Client: The target is the head completion nuclease, a bacteriophage protein that helps finish the viral head. The binder is a nanobody, and both chains are numbered sequentially from their first residue, not by an antibody scheme.
Target sequence: MAGRNTIKTKFECRNPAKYVGDPSNIICRSSWERFFASNLDNNPQVEKWASEEIAIKYVSPKDGEVHRYFVDFLVKFKSGKVVLVEVKPFGQTQPPQKPKKNSNKAVARYHEEYMTFAVNQAKWHAAREFCKRNGFTFEVVTENELRKLGMPI
Starting nanobody: EVQLQASGGGFVQPGGSLRLSCAASGATSRSRTAGWFRQAPGKEREFVSAIYLKIDGIHYYADSVKGRFTISRDNSKNTVYLQMNSLRAEDTATYYCAWARYITTDHDYDYWGQGTQVTVSS

This is the structural model for those sequences.
């Protein structure tokens, strides 16, 4: 993914009154999350937003146990609409391609990638159900949406 | 280090109303969600309602109480309320308030009150 880095950085918001939580301790875990947070901070139609403040329970397909998932953002617009947002590369929203060869290494890598995909799908299913119960909208934002917001990627 | 005091329970006839209060003290600035739960004798504790403490107009209800119960808050008093209308015998339970450090609905509450008894009987 050109232009994406996953270095954790502290986000300095210009409109701290809009942020839910401690605005001096906002951590962005990728350049994509930083760009999205900057857009929320600057958007006059956004009344309130939060980063990693929403905990959603899901059952992991890895172990069958209940885990917590922290959604990247919560956004409340002045219209009253609430959107939960996960920022993710488009490729990670799709099932991995089956290996061309059946070597032990290729099969093991495919299984690992498929398990990551399955965990993400379980998380997002739980997030959609959470949103349905609360009258919220759940969105996965990929590079496609970030480009529309003006990110040069 | 949040202490919660639930109050307002009592004895009421079916169709009646009660208003529960949950006053919070201590280090409340990190708290994001307040909720109400209830437990009848011999039953598991069940979720009733939740409200976000830092975002206006966001609240959540269990299906069994929608339209009859209303959750609200007064942040100047660090207090959350549960207005219970059209009460039914099946609403009889000990009601617990709880506060969470994260935005949540029915899970991962960090602080719990002692509970207040609600009895709905003819």
What does the site look like?

Consultant: It is a mixed surface. Target strands supply A55, K57, R68, F70 and L74, nearby loops add V20, E53 and I54, and a helix brings F130 and N134, with F136 just beyond. So greasy patches sit beside charges of both signs. In the starting design, CDR1 places R30 and R32 in salt bridges with the target's E53. CDR2 rests I55 on V20 and L74, and I58 on F136. CDR3 does much of the rest: Y102 lies against A55 and F70, I103 pairs backbone to backbone with E53 and A55, and D108 forms a salt bridge with R68. Structures and effects alike are computed here, not measured: they are a structural model's likely but unverified predictions.

Client: Take I103 first, in the middle of CDR3. What does the I103Y substitution do to the starting design?

Consultant: It is predicted to be strongly deleterious, so the starting design stays the running best. I103 reaches the target's E53, I54 and L74 and holds the backbone pairing with E53 and A55. For Y103 the model finds no dependable placement, so there are no new contacts to compare. Tyrosine is larger and more polar than isoleucine, but the contacts do not show why it fails here.

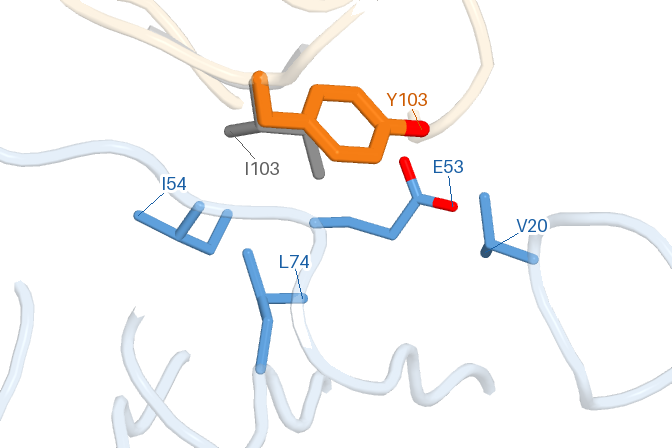
I103Y in close-up, with the old side chain in gray, the new one in orange and the target's V20, E53, I54 and L74 in blue. Only one of the repeated predictions is pictured each time, with dashes for its possible hydrogen bonds; the text follows the consensus of the predictions, so the two can differ.

Client: Next door is Y102. How does Y102D fare on that same design?

Consultant: Much worse: the mutant is a far poorer predicted binder, and the running best is unchanged. Y102 lays its ring against the target's A55 and F70. D102 has no reliable modelled position. A likely reason is that a small, charged side chain cannot replace an aromatic one beside F70.

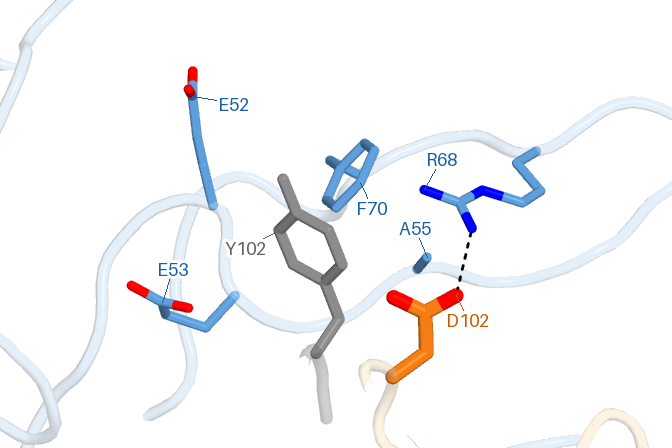
Y102D in close-up, with the target's E52, E53, A55, R68 and F70.

Client: The next mutant joins two substitutions, I58V in CDR2 and T105D in CDR3. What happens with I58V/T105D?

Consultant: The modelled interaction gets stronger, and this double mutant becomes the running best. V58 still touches the target's F136, as I58 did. At 105, threonine only rests on F130, while D105 keeps that contact and adds a salt bridge with R133 and a hydrogen bond to N134. The new charge pairing may well help, but the two substitutions arrive together, so neither can be given the credit.

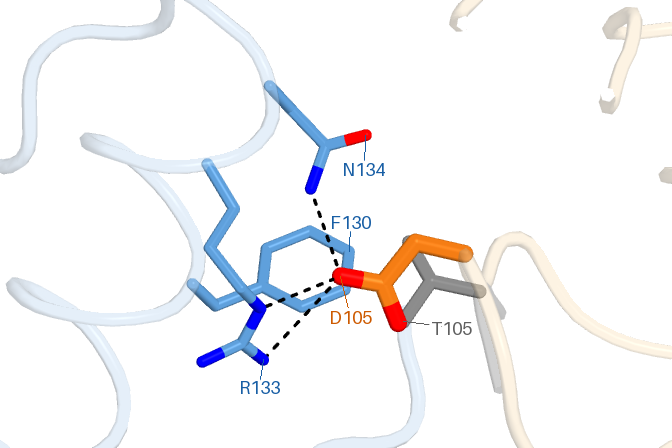
T105D in close-up, with the target's F130, R133 and N134.

Client: Now T104, beside the new D105. What does T104Q do?

Consultant: T104Q is predicted to improve binding and is carried forward. T104 has only a marginal contact with the target's F130, whereas Q104 forms a hydrogen bond to R68. Probably the longer, polar side chain suits that charged neighbor. The surroundings shift too: D106 now forms a salt bridge with R68 and touches K57, and Y52 meets N134. In exchange, R30 loses its salt bridge with E53, and R32 and I103 lose their packing against E53.

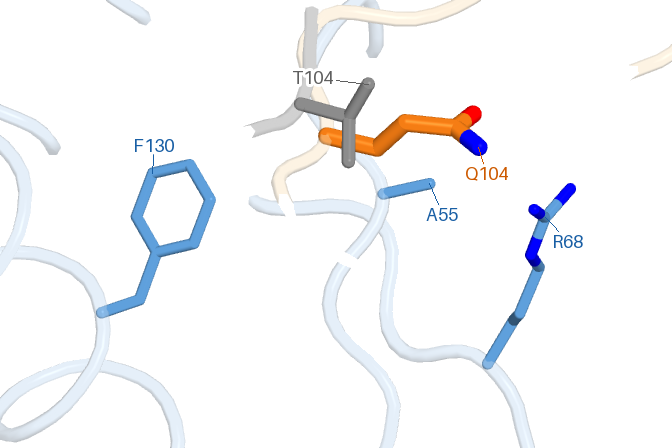
T104Q in close-up, with the target's A55, R68 and F130.

Client: D106 now has a role. What if it is lengthened while keeping its charge, as D106E?

Consultant: The mutant is a poorer predicted binder, by a plain margin, and the running best stays put. D106 touches the target's K57 and pairs with R68; E106 has no lasting contact with the target. The charge is the same, so the extra length is the likely problem. D108 does move onto K57, but Q104 loses its hydrogen bond to R68, D105 loses the one to N134, and Y52 leaves N134.

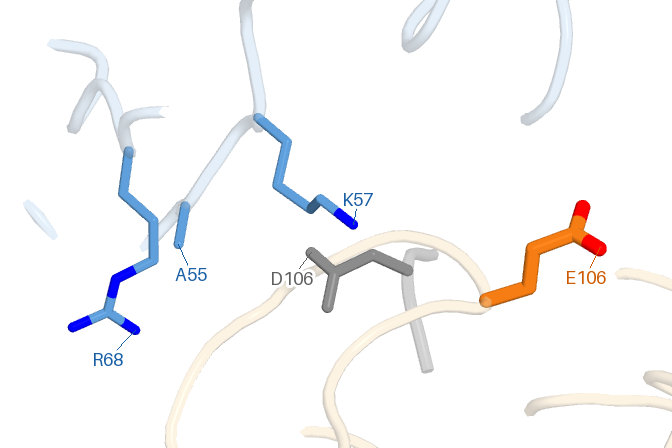
D106E in close-up, with the target's A55, K57 and R68.

Client: Back to CDR2, where I55 faces the target's L74. What is the effect of I55Y?

Consultant: Binding is predicted to be badly impaired, and I55 is retained. The isoleucine rests on L74, a match of two greasy side chains. Y55 gets no trustworthy pose from the model. The bulkier, more polar tyrosine may simply not suit this spot.

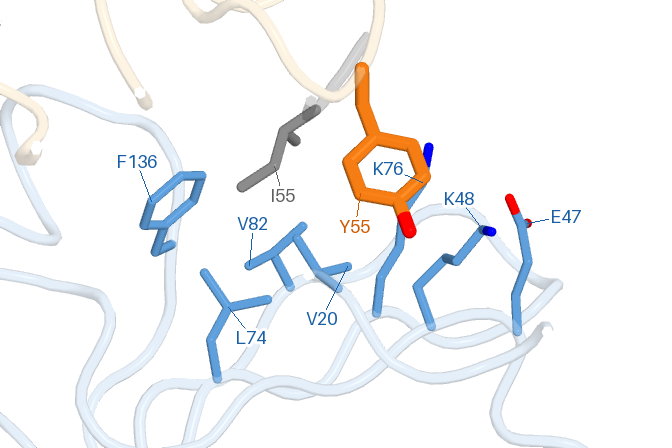
I55Y laid onto the earlier design's pose, with the target's V20, E47, K48, L74, K76, V82 and F136.

Client: I103Y comes up again, this time on the running best, which already carries V58, Q104 and D105. What now?

Consultant: Here it is predicted to be beneficial, and Y103 joins the running best. In this context the tyrosine has a clear modelled place: it keeps the backbone hydrogen bonds with the target's E53 and A55 and touches V20, E53, I54 and L74, where I103 touched only I54. Its larger side chain plausibly covers more of the surface. R32 also gains contact with V20, while Y52 loses its contacts with N134 and K54 leaves V20. The same substitution failed on the starting design, so its value depends on the background, though the contacts do not reveal which earlier change matters.

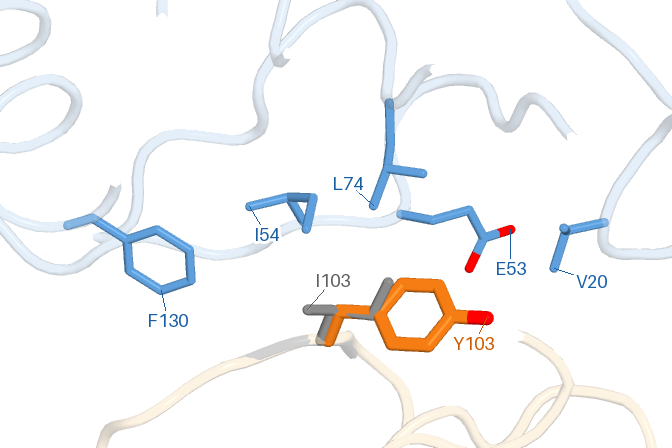
I103Y in close-up on the later design, with the target's V20, E53, I54, L74 and F130.

Client: Another pair follows: D56P in CDR2 with Y102R in CDR3. How does D56P/Y102R do?

Consultant: It is a far poorer predicted binder, and neither substitution is kept. D56 gives a backbone hydrogen bond to the target's K76, although its own negative charge sits close to E47. Y102 touches E53, A55 and F70. Neither P56 nor R102 has a dependable modelled placement. Losing the aromatic ring at 102 may contribute, but the pair leaves the blame unassigned.

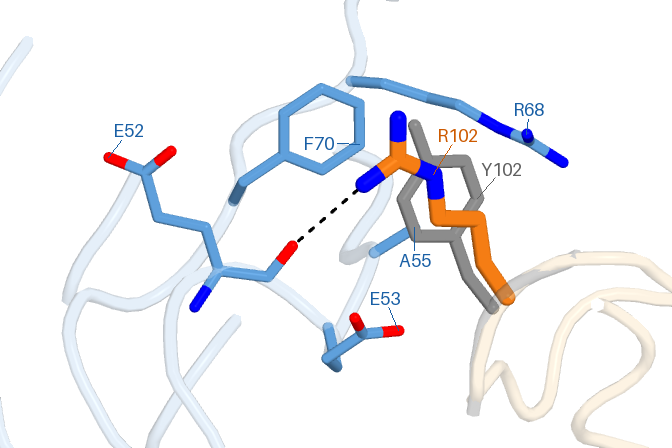
Y102R in close-up, with the target's E52, E53, A55, R68 and F70.

Client: What if the new tyrosine is trimmed to a small greasy residue, Y103V?

Consultant: The modelled interaction gets much weaker, so Y103 stays. It spans the target's V20, E53, I54 and L74, besides its backbone pairing with E53 and A55. V103 is not placed with any confidence. Valine is much smaller, which probably leaves part of that surface uncovered.

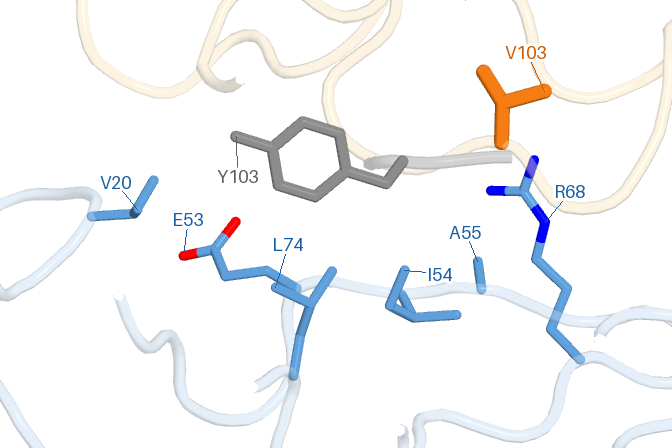
Y103V laid onto the earlier design's pose, with the target's V20, E53, I54, A55, R68 and L74.

Client: K54 in CDR2 is lightly engaged. What does K54R, which keeps the positive charge, bring?

Consultant: It is predicted to be strongly deleterious, and K54 remains. That is surprising on contacts alone. K54 only grazes the target's V20 and K48, while R54 rests on V20 and forms a salt bridge with E53, and D108 gains one with R68. Against that, R32 loses V20, Y103 loses L74 and Q104 loses its hydrogen bond to R68. Those losses may matter, but the contacts do not fully explain so large a drop.

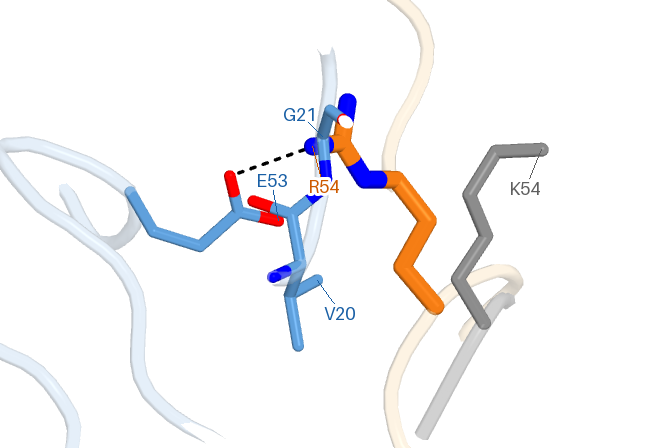
K54R in close-up, with the target's V20, G21 and E53.

Client: And Y103A, cutting that side chain almost to nothing?

Consultant: Binding is again predicted to be greatly impaired, and the running best holds. The starting contacts are those described for Y103V, and A103 likewise has no clear modelled position. Alanine is too small to cover V20, I54 and L74 as tyrosine does, which is the likely cost.

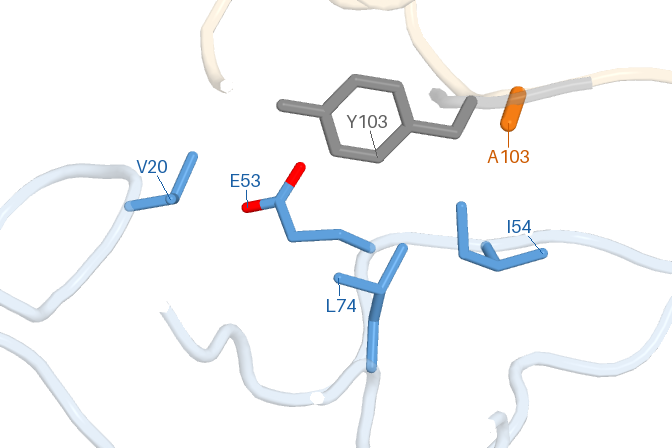
Y103A in close-up, with the target's V20, E53, I54 and L74.

Client: D105 sits by the target's F130. Does D105W, an aromatic there, change the picture?

Consultant: It does, for the worse: the mutant is a far poorer predicted binder, and D105 is kept. D105 touches F130, forms a salt bridge with R133 and hydrogen-bonds to N134. W105 has no reliable pose. Tryptophan carries no charge to pair with R133, which fits the result.

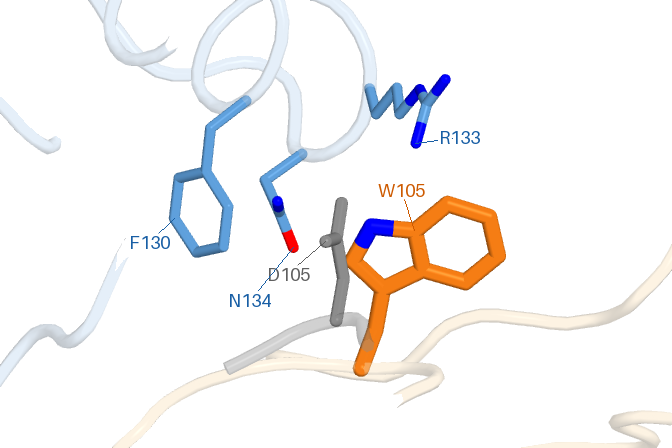
D105W in close-up, with the target's F130, R133 and N134.

Client: What about a slight trim in CDR2, I55V?

Consultant: Even that is predicted to be strongly deleterious, so I55 stays. I55 touches both V20 and L74 of the target; V55 keeps V20 but loses L74. Valine is a little shorter, and that lost reach is a plausible cause, though the size of the drop exceeds what one contact readily explains.

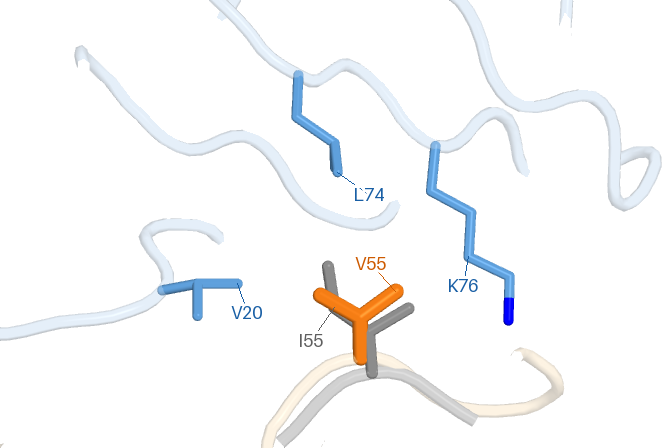
I55V in close-up, with the target's V20, L74 and K76.

Client: Two neighbors change together next, Y102R and Y103I. How does Y102R/Y103I score?

Consultant: Far below the running best, which is unchanged: the mutant is predicted to bind much more weakly. R102 keeps the target's F70 but loses E53 and A55. I103 keeps the backbone pairing and touches E53 and I54, but gives up V20 and L74. Elsewhere D105 loses its hydrogen bond to N134, and D106 and D108 lose salt bridges with K57. Less aromatic surface is a reasonable suspect, but the two effects cannot be separated.

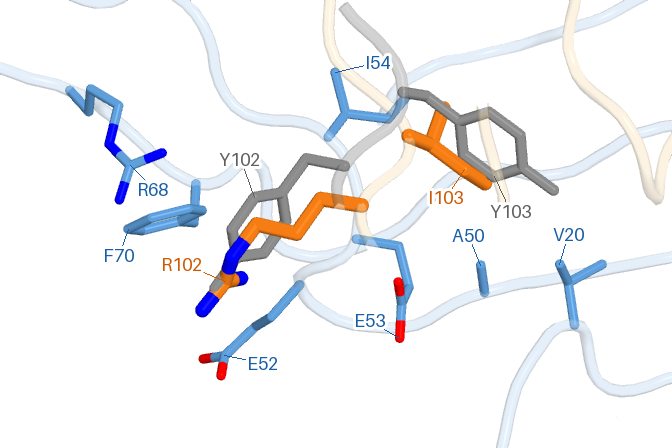
Y102R/Y103I in close-up, with the target's V20, A50, E52, E53, I54, R68 and F70.

Client: Finally D106 once more, now with its charge removed: D106Q?

Consultant: It is a much poorer predicted binder, and D106 is retained. D106 forms salt bridges with the target's K57 and R68; Q106 makes only a faint contact with R133. Without a negative charge it cannot restore those pairings, which likely hurts. Y52 gains F136, Y102 gains R68 and H107 gains K57, but Y60 and Q104 lose hydrogen bonds to N134 and R68, and D108 loses its backbone hydrogen bond to R68.

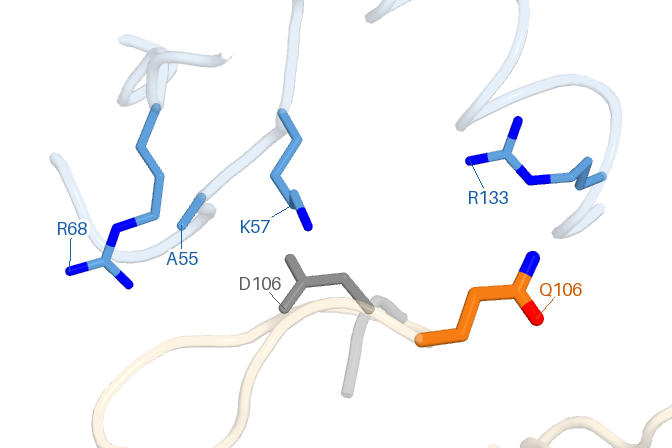
D106Q in close-up, with the target's A55, K57, R68 and R133.

Client: So which design ends up best?

Consultant: The one carrying I58V, T105D, T104Q and I103Y. It is predicted to be a far better binder than the starting design, with a confidently modelled interface.
Best design: EVQLQASGGGFVQPGGSLRLSCAASGATSRSRTAGWFRQAPGKEREFVSAIYLKIDGVHYYADSVKGRFTISRDNSKNTVYLQMNSLRAEDTATYYCAWARYYQDDHDYDYWGQGTQVTVSS

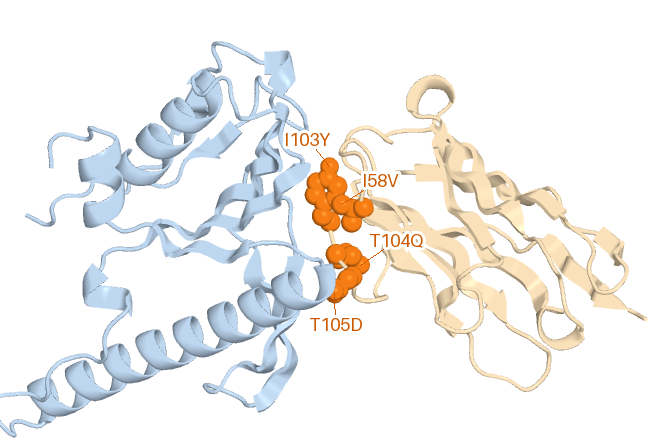
The whole final complex, target in pale blue and binder in pale orange, with side chains that differ from the start as orange spheres.

Client: What, then, does this target want from a binder?

Consultant: The predictions favor a CDR3 that alternates between aromatic and polar needs. At 102 they favor tyrosine against A55 and F70; aspartate fails there, and arginine fails in both pairs that include it. At 103 they favor a large aromatic over V20, I54 and L74, but only in the later background; valine and alanine fall short. At 104, glutamine suits R68. At 105, aspartate suits R133 and N134, though its gain came alongside I58V, and tryptophan is a poor swap. At 106, a short acid suits K57 and R68: glutamate is too long or otherwise ill-suited, and glutamine lacks the charge.

In CDR2, isoleucine at 55 is favored over both smaller valine and larger tyrosine. Valine at 58 is acceptable beside F136, its own contribution unknown. Lysine at 54 is best left alone, even though arginine appears to gain a salt bridge. D56 is only tentatively worth keeping, since it was tested just once and in a pair. Above all, the predictions warn against judging a substitution by one new contact, or by its result in a single background.